The target is the molecular chaperone Skp from the gill symbiont of Solemya velesiana. The site is a helical surface where hydrophobic side chains lie among charged and polar ones.

Target sequence: MKKTAIILLAGLLGFCGTVLSEELRIGVVNINYLLAKSPQNNAASKKLDAEFKSRNNDLVGKQKKLKTLEEKLERDSAVMSADEAKRLEQDIRSRKRQLKNSRDEFREDLNLRRSEETNKLLKYISEVINQVAEERKLDLVLSNVPGVVYASKRLDITEDVLDKLNAQATSGGSK

Starting binder, a 68-residue minibinder: SDDEEESEEAIELMKKIVKEYKDDGDDIDISELYPQLFSLLFQVPPEHQDKFVDAMMALMMEIEEAED

The two are predicted to dock like this:
């Protein structure tokens, strides 16, 4: 009876020990590196260039036209009638206002479009991080943040994520 | 910080890229140059975007004026 009680107690302690012991699996990722090195950055860059190409050309044309009119006023003011000079000055002032407005809109729109494309890249990168995390059975993935003083190389999934981003770019190059 | 250093590096790299294109004897291929400038924009932290965009617009304007 004493030996039977000892065996039951040892079995209970062994069972409790296995239930209470789980390891937390953590990954670390460098988001800024993925943003800079991802092939999806190149695609987004070409997209923004194409979207703003016509507007850049229009801004240049407006500036060249304005410069031509300003030079005409400076050069020919002595031979113009008062009415001709006044009409040219009004045209110059109107075009300066148009150009300023177009430049301000270009800057605002480019900042908005860049922010939108960055958010799409981050969302896409986050989805790929989730895929790698599931494959590696990670419980948590941390970005490089000021509170992380050290992480071993084995925790770093950045290259695995970049490999997937590269592989998906070659399969999805038409988009 | 790392963000500010990356922003300054991106602006200097943009200026270097444009200068190299100009120094190659007036044969500027905008279809190659402008995507490189836009790619650098993604490396610029939000607090430095206006400065970078202003520099990029000024350089693009200078390039387009030289084509005439």
């Amino acid at each position: 009876m004493k030996k039977t009680a000892i065996i039951l107690l040892a079995g209970l302690l062994g069972f409790c020990g296995t239930v209470l012991s789980e390891e937390l699996r953590i990954g670390v990722v460098n988001i800024n590196y993925l943003l800079a090195k991802s092939p999806q950055n190149n695609a987004a860059s070409k997209k923004l260039d194409a979207e703003f190409k016509s507007r850049n050309n229009d801004l240049v044309g407006k500036q060249k036209k304005l410069k031509t009119l300003e030079e005409k006023l400076e050069r020919d003011s002595a031979v113009m009638s008062a009415d001709e000079a006044k009409r040219l000055e009004q045209d110059i002032r109107s075009r300066k206002r148009q150009l300023k407005n177009s430049r301000d809109e270009f800057r605002e729109d480019l900042n908005l479009r860049r922010s939108e494309e960055t958010n799409k890249l981050l969302k896409y990168i986050s989805e790929v991080i989730n895929q790698v995390a599931e494959e590696r059975k990670l419980d948590l993935v941390l970005s490089n943040v000021p509170g992380v003083v050290y992480a071993s190389k084995r925790l770093d999934i950045t290259e695995d994520v970049l490999d997937k981003l590269n592989a998906q770019a070659t399969s999805g190059g038409s988009k | 910080s790392d963000d500010e250093e990356e922003s300054e590096e991106a602006i200097e790299l943009m200026k270097k890229i444009v200068k190299e294109y100009k120094d190659d004897g007036d044969d500027i291929d905008i279809s190659e140059l402008y995507p490189q400038l836009f790619s650098l924009l993604f490396q610029v932290p939000p607090e430095h975007q206006d400065k970078f965009v202003d520099a990029m617009m000024a350089l693009m304007m200078e390039i387009e004026e030289a084509e005439d």

The binder's second helix lies against target Ser45, Leu48, Asp49 and Leu110. Its third helix runs past target Arg114, Arg107, Phe106 and Arg103 toward Val60 and Lys64. Every structure and binding outcome described here is a computed prediction, not a measurement.

## Variant 1

Pro35Lys with Glu65Tyr has a strongly unfavorable predicted effect on binding. In the starting design, which remains the running best, Pro35 rests against target Lys46 and Asp49, and Glu65 hydrogen-bonds to target Gln63. The variant cannot be placed reliably on the target, and neither change can be blamed individually.

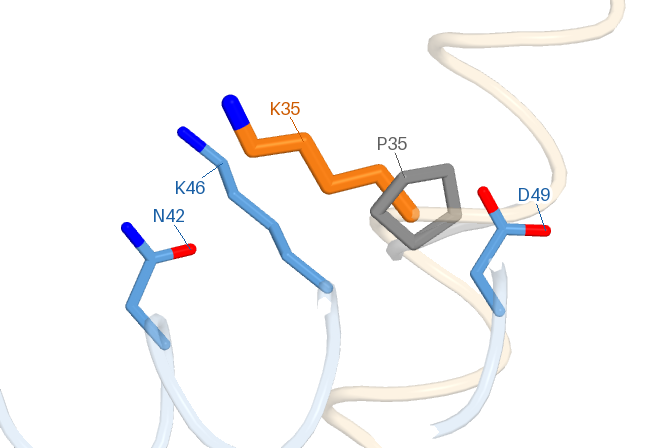
Pro35Lys, overlaid on the earlier pose near target Lys46 and Asp49, with the old side chain gray, the new one orange and target residues blue. In every panel, a dashed line is a polar contact in that particular model; the text follows the consensus of the predictions, so the two can differ.

## Variant 2

Engagement of the target by the Gln49Asp variant is predicted to wane sharply. Binder Gln49 lies against target Arg114, so an acid might seem a natural partner. Yet no dependable binding arrangement emerges, and the contacts do not explain why. Gln49 stays.

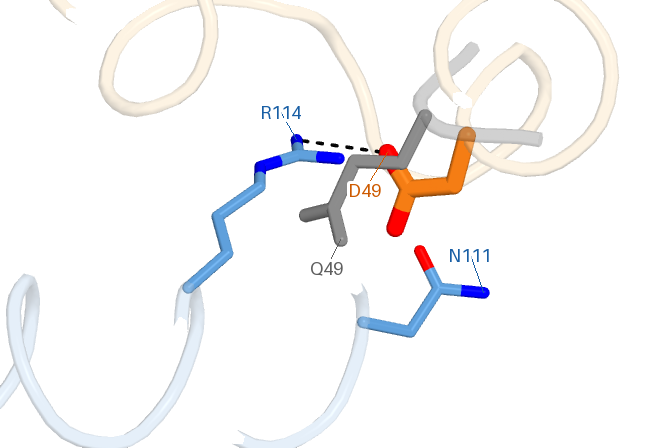
Gln49Asp beside target Asn111 and Arg114.

## Variant 3

Were the binder to take on Phe38Tyr, the predicted result would be improved binding. Both rings sit against target Ser45, Leu48, Asp49 and Leu110. The added hydroxyl may suit the polar rim of this hydrophobic patch, although no new hydrogen bond appears. This becomes the running best.

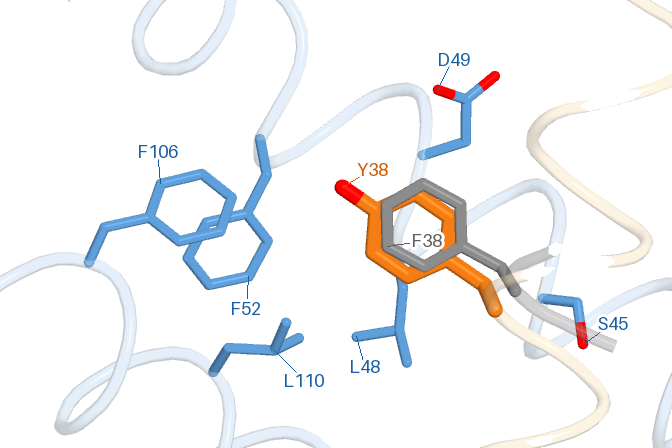
Phe38Tyr among target Ser45, Leu48, Asp49 and Leu110.

## Variant 4

Glu64His is modelled as highly unfavorable for binding and is dropped. Binder Glu64 touches target Val60 and has a backbone-mediated hydrogen bond with target Lys64. With histidine, the model finds no convincing complex. Losing a negative charge near that lysine is one possible cause.

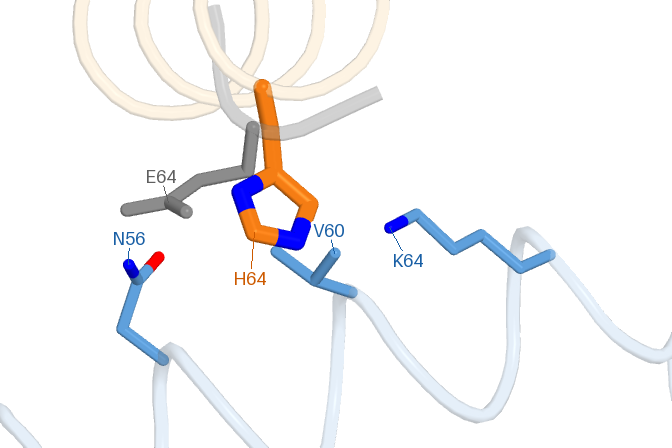
Glu64His, overlaid on the earlier pose near target Asn56, Val60 and Lys64.

## Variant 5

With Gln49Ala and Val53Ile, predicted engagement intensifies greatly. Binder Ala49 still touches target Arg114, while Ile53 keeps valine's contacts with target Arg107 and Leu110 and also reaches Asn111. The larger branched side chain may fill this space better, outweighing the loss of backbone hydrogen bonds from binder Leu41 and Val44 to Arg114. The credit cannot be divided, and both changes enter the running best.

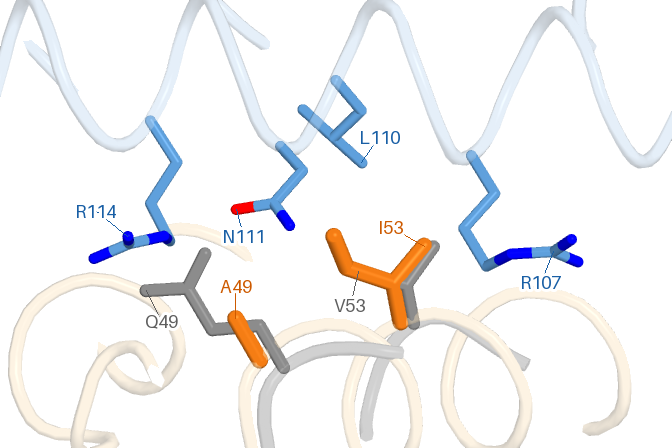
Val53Ile and Gln49Ala against target Arg107, Leu110, Asn111 and Arg114.

## Variant 6

Were the binder to adopt Pro35Val and Lys51Glu, its predicted binding would hardly change. Binder Pro35 here touches target Ser45, Lys46 and Asp49, whereas valine retains only Lys46, suggesting some tolerance at this edge. Binder position 51 has no lasting target contact with either charge. Neither change is kept.

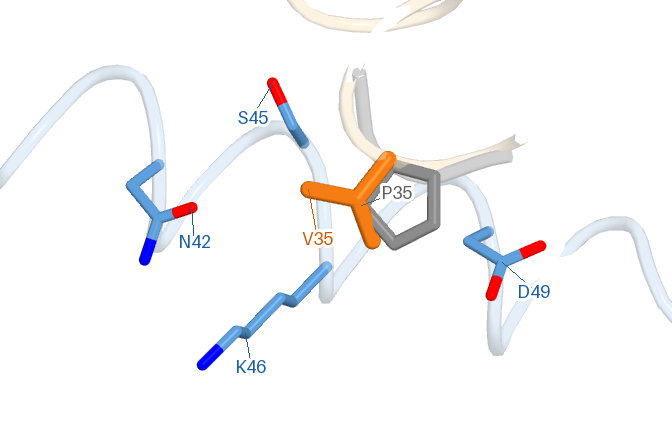
Pro35Val near target Ser45, Lys46 and Asp49.

## Variant 7

Ser39Gly, Leu41Met and Pro46Val together are computed to be about neutral and are not kept. Binder Gly39 hydrogen-bonds to target Asn41 and Ser45 as serine does, now relying on backbone for both. Met41 covers target Leu110 and Arg114 much like leucine, adding a backbone hydrogen bond to the arginine. The binder's loop position 46 only grazes Arg114 either way.

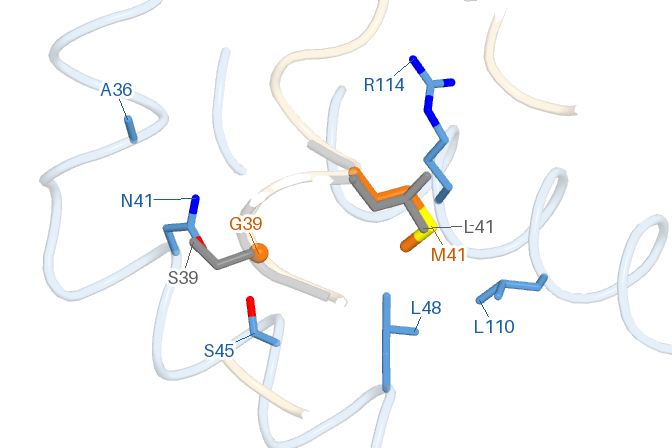
Leu41Met and Ser39Gly with target Asn41, Ser45, Leu110 and Arg114.

## Variant 8

Predicted engagement by the Met61Tyr variant persists essentially unchanged. Binder Met61 lies across target Leu59, Val60 and Gln63, and the ring keeps the latter pair while losing Leu59. This patch appears to accept either a flexible or an aromatic side chain. Methionine stays.

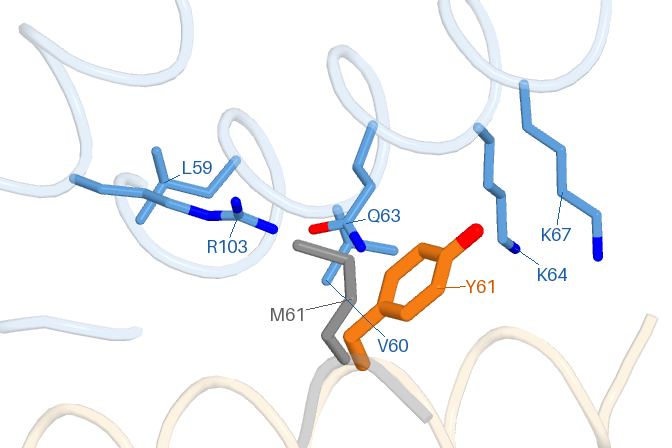
Met61Tyr beside target Leu59, Val60 and Gln63.

## Variant 9

Introducing Phe42Leu would leave predicted binding about the same. Like phenylalanine, binder Leu42 contacts target Ala44, Ser45, Leu48 and Arg114. It loses Asn41, Glu117 and Leu121, and a backbone hydrogen bond replaces the packing against Thr118. A smaller hydrophobic side chain seems sufficient here, but the running best is unchanged.

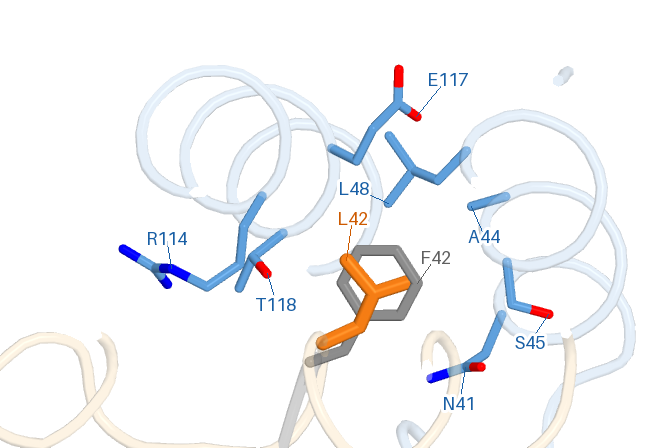
Phe42Leu among target Ala44, Ser45, Leu48, Arg114 and Thr118.

## Variant 10

The combination of Ala10Leu, Phe42Leu and Ala58Asp is predicted to favor binding. Binder Asp58 forms a salt bridge with target Arg103, where alanine has no stable contact. Leu42 sits as it does in variant 9, where it is neutral alone, and Leu10 is away from the interface. The new charge pair is the likeliest explanation, though an indirect effect of Leu10 is possible. All three changes join the running best.

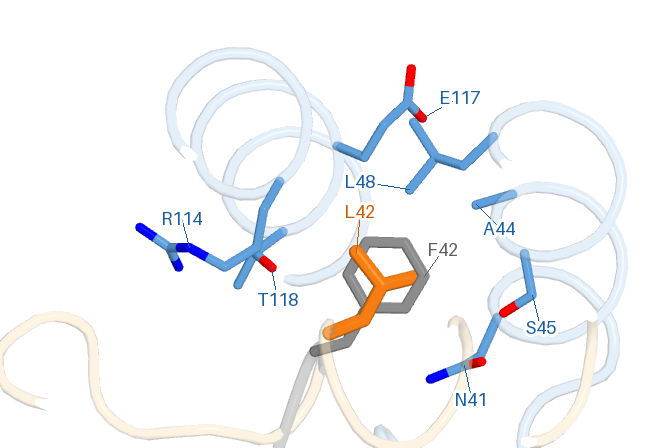
Phe42Leu with target Ala44, Ser45, Leu48, Arg114 and Thr118.

## Variant 11

With Leu37Phe, Pro46Glu and Met61Tyr, modelled engagement holds steady. Binder position 37 stays off the target, Glu46 merely brushes target Arg114, and Tyr61 again gives up target Leu59. Elsewhere, binder Ile53 reaches target Phe106 and binder Glu65 pairs with target Lys67, without a net benefit. None of the changes is carried forward.

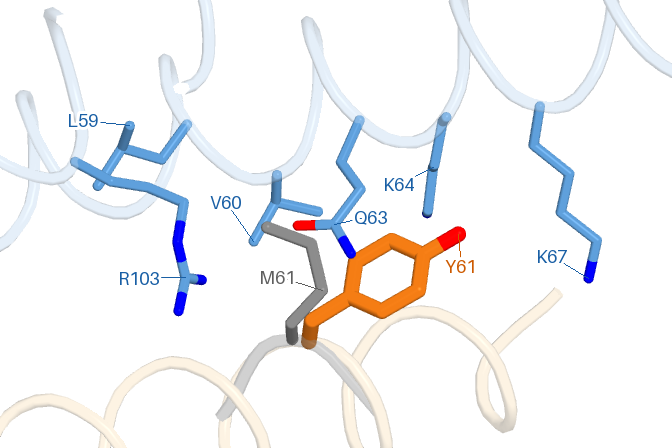
Met61Tyr near target Leu59, Val60, Gln63 and Lys67.

## Variant 12

Were the binder to carry Met57Ile and Met61Tyr, no appreciable change in binding would be expected. Ile57 preserves methionine's packing on target Arg103 and Phe106, while Tyr61 trades target Leu59 for Lys64. Salt bridges appear from binder Asp54 to target Arg103 and from binder Glu65 to target Lys67, so added charge pairs need not mean a better design. Both methionines stay.

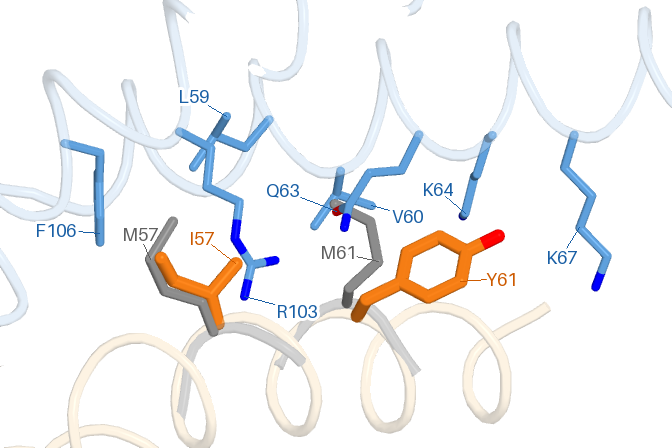
Met61Tyr and Met57Ile with target Val60, Gln63, Arg103 and Phe106.

## Variant 13

Pro35Ala, Leu42Met and Ile53Glu together are predicted to be very unfavorable, and are discarded. No trustworthy placement is found, so only the old contacts offer clues. Binder Pro35 meets target Lys46 and Asp49, Leu42 covers target Leu48, and Ile53 covers target Leu110. Putting a charge against Leu110 may be costly even with Arg107 nearby, but that change is not tested alone.

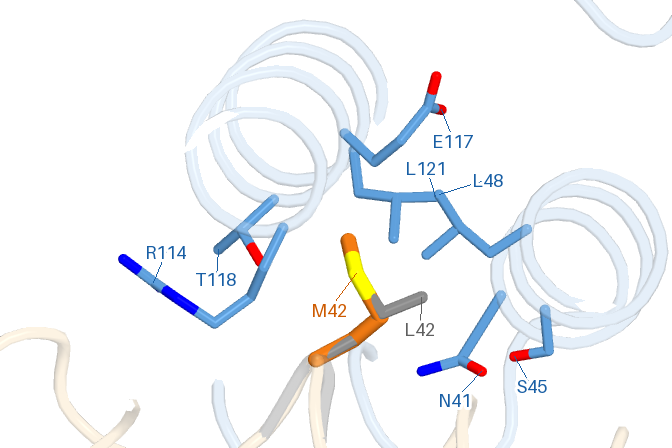
Leu42Met, overlaid on the earlier pose near target Ser45, Leu48 and Arg114.

## Variant 14

Engagement by the variant bearing Leu41Tyr and Asp68Gln is predicted to wane. Binder Tyr41 keeps target Leu110 and Arg114 and adds hydrogen bonds to Asn111 and Arg114, but binder Ala49 loses Arg114 and Ile53 loses Asn111. Gln68 still touches target Lys64 but cannot form aspartate's salt bridge. Crowding by the ring, the missing charge, or both could be responsible. Neither change is kept.

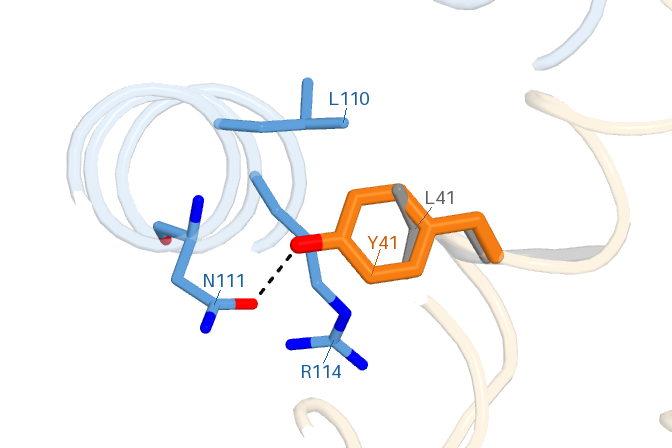
Leu41Tyr against target Leu110, Asn111 and Arg114.

## Variant 15

Were the binder to take on Tyr38Thr, Gln43Asn and Pro46Tyr, the predicted result would be a large loss of binding. Thr38 still touches target Ser45 and Leu48 but no longer reaches Asp49 or Leu110. Binder Asn43 retains target Leu35 and Ala36 and adds hydrogen bonds to target Asn32 and Asn41, while Tyr46 only skims the surface. Removing the ring at 38 is the most plausible cause, though it is not isolated. The running best stands.

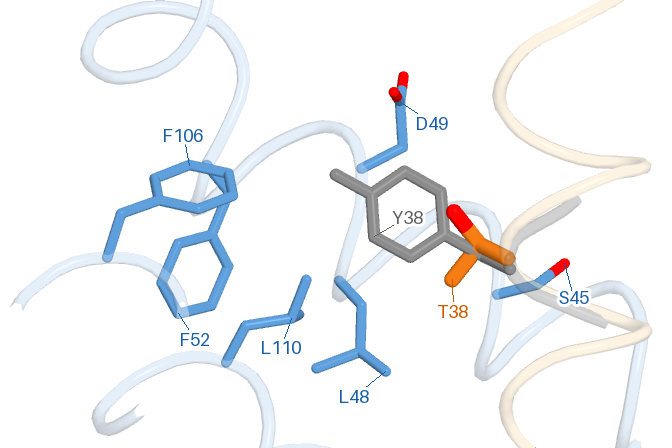
Tyr38Thr among target Ser45, Leu48, Asp49 and Leu110.

## Variant 16

Met61Tyr, now alone on the current running best, is neutral for predicted binding and is left out. The ring again keeps target Val60 and Gln63 and loses Leu59. The accompanying salt bridge from binder Glu65 to target Lys67 brings no evident advantage.

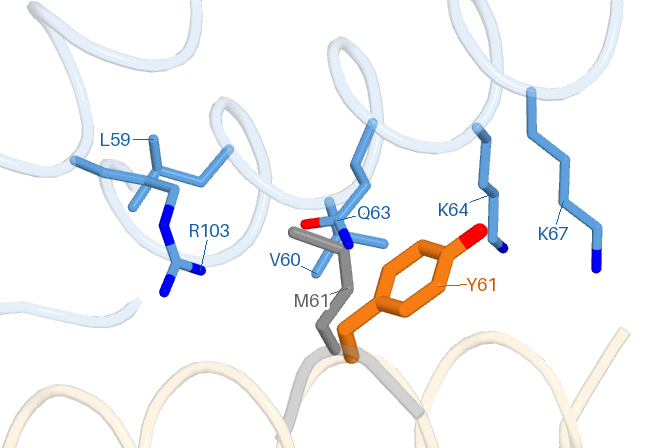
Met61Tyr with target Val60, Gln63 and Lys67.

## Variant 17

Computed engagement by the Met57Ile variant remains much the same. Either hydrophobic side chain seems able to cover target Phe106 and the aliphatic stem of Arg103. Binder Asp54 gains a salt bridge to that arginine, while binder Met61 slips off target Val60. Met57 is retained.

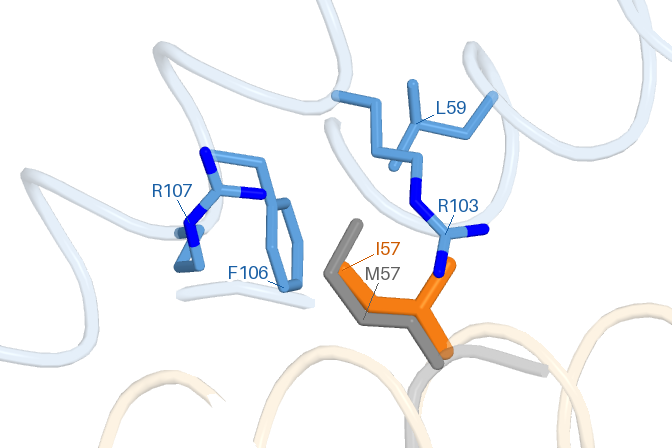
Met57Ile against target Arg103 and Phe106.

## Variant 18

Adding Pro35Val and Pro46Glu would leave modelled binding roughly where it is. Binder Val35 keeps target Lys46 and Asp49 and adds Ser45, while Glu46 has only glancing contact with target Arg114 and Ser115. A new hydrogen bond from binder Ser31 to target Asp49 does not tip the balance. Neither change is adopted.

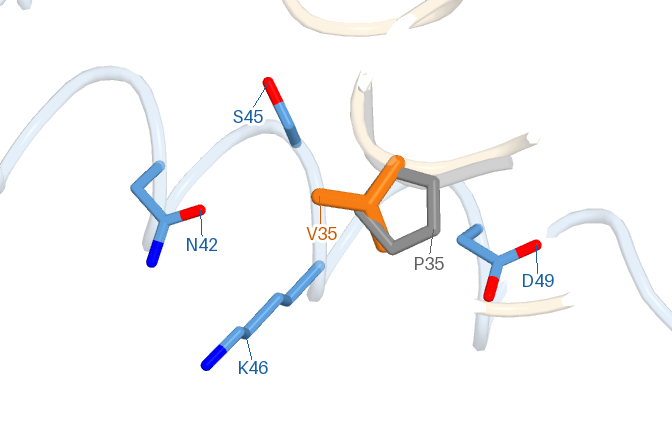
Pro35Val beside target Ser45, Lys46 and Asp49.

## What the target wants

The overall best is variant 10, which carries Ala10Leu, Phe38Tyr, Phe42Leu, Gln49Ala, Val53Ile and Ala58Asp. Its interface is modelled with confidence, and its predicted binding is far better than that of the starting design.

Final sequence: SDDEEESEELIELMKKIVKEYKDDGDDIDISELYPQLYSLLLQVPPEHADKFIDAMMDLMMEIEEAED

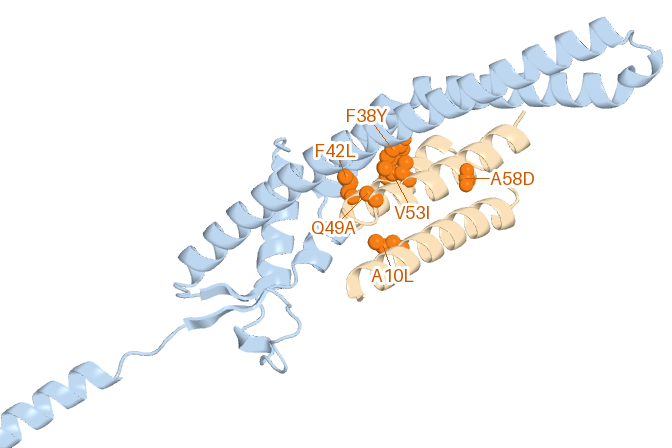
The final complex, with the target pale blue, the binder pale orange and side chains that differ from the start as orange spheres.

The predictions favor hydrophobic coverage of target Leu48 and Leu110 by binder positions 38, 41, 42 and 53. Tyrosine is preferred to phenylalanine at 38, leucine or methionine fits at 41, and leucine or phenylalanine serves at 42. Isoleucine at 53 together with alanine at 49 gives the largest predicted gain. Farther along, methionine or isoleucine at 57 covers target Phe106, and methionine or tyrosine at 61 covers target Val60.

Around this core, the favored design sets acids by the target's basic residues: binder Asp54 at Arg107, Asp58 at Arg103, and Glu64 and Asp68 near Lys64. Binder Asp50 adds a hydrogen bond to target Asn111.

The predictions argue most directly against aspartate at binder position 49 and histidine at 64. Threonine at 38, glutamate at 53, tyrosine at 41, glutamine at 68, lysine or alanine at 35, methionine at 42 and tyrosine at 65 also warrant caution, though each appears only alongside other changes. Extra polar contacts at the edges bring no consistent predicted gain, so they are a poor trade for coverage of the hydrophobic core.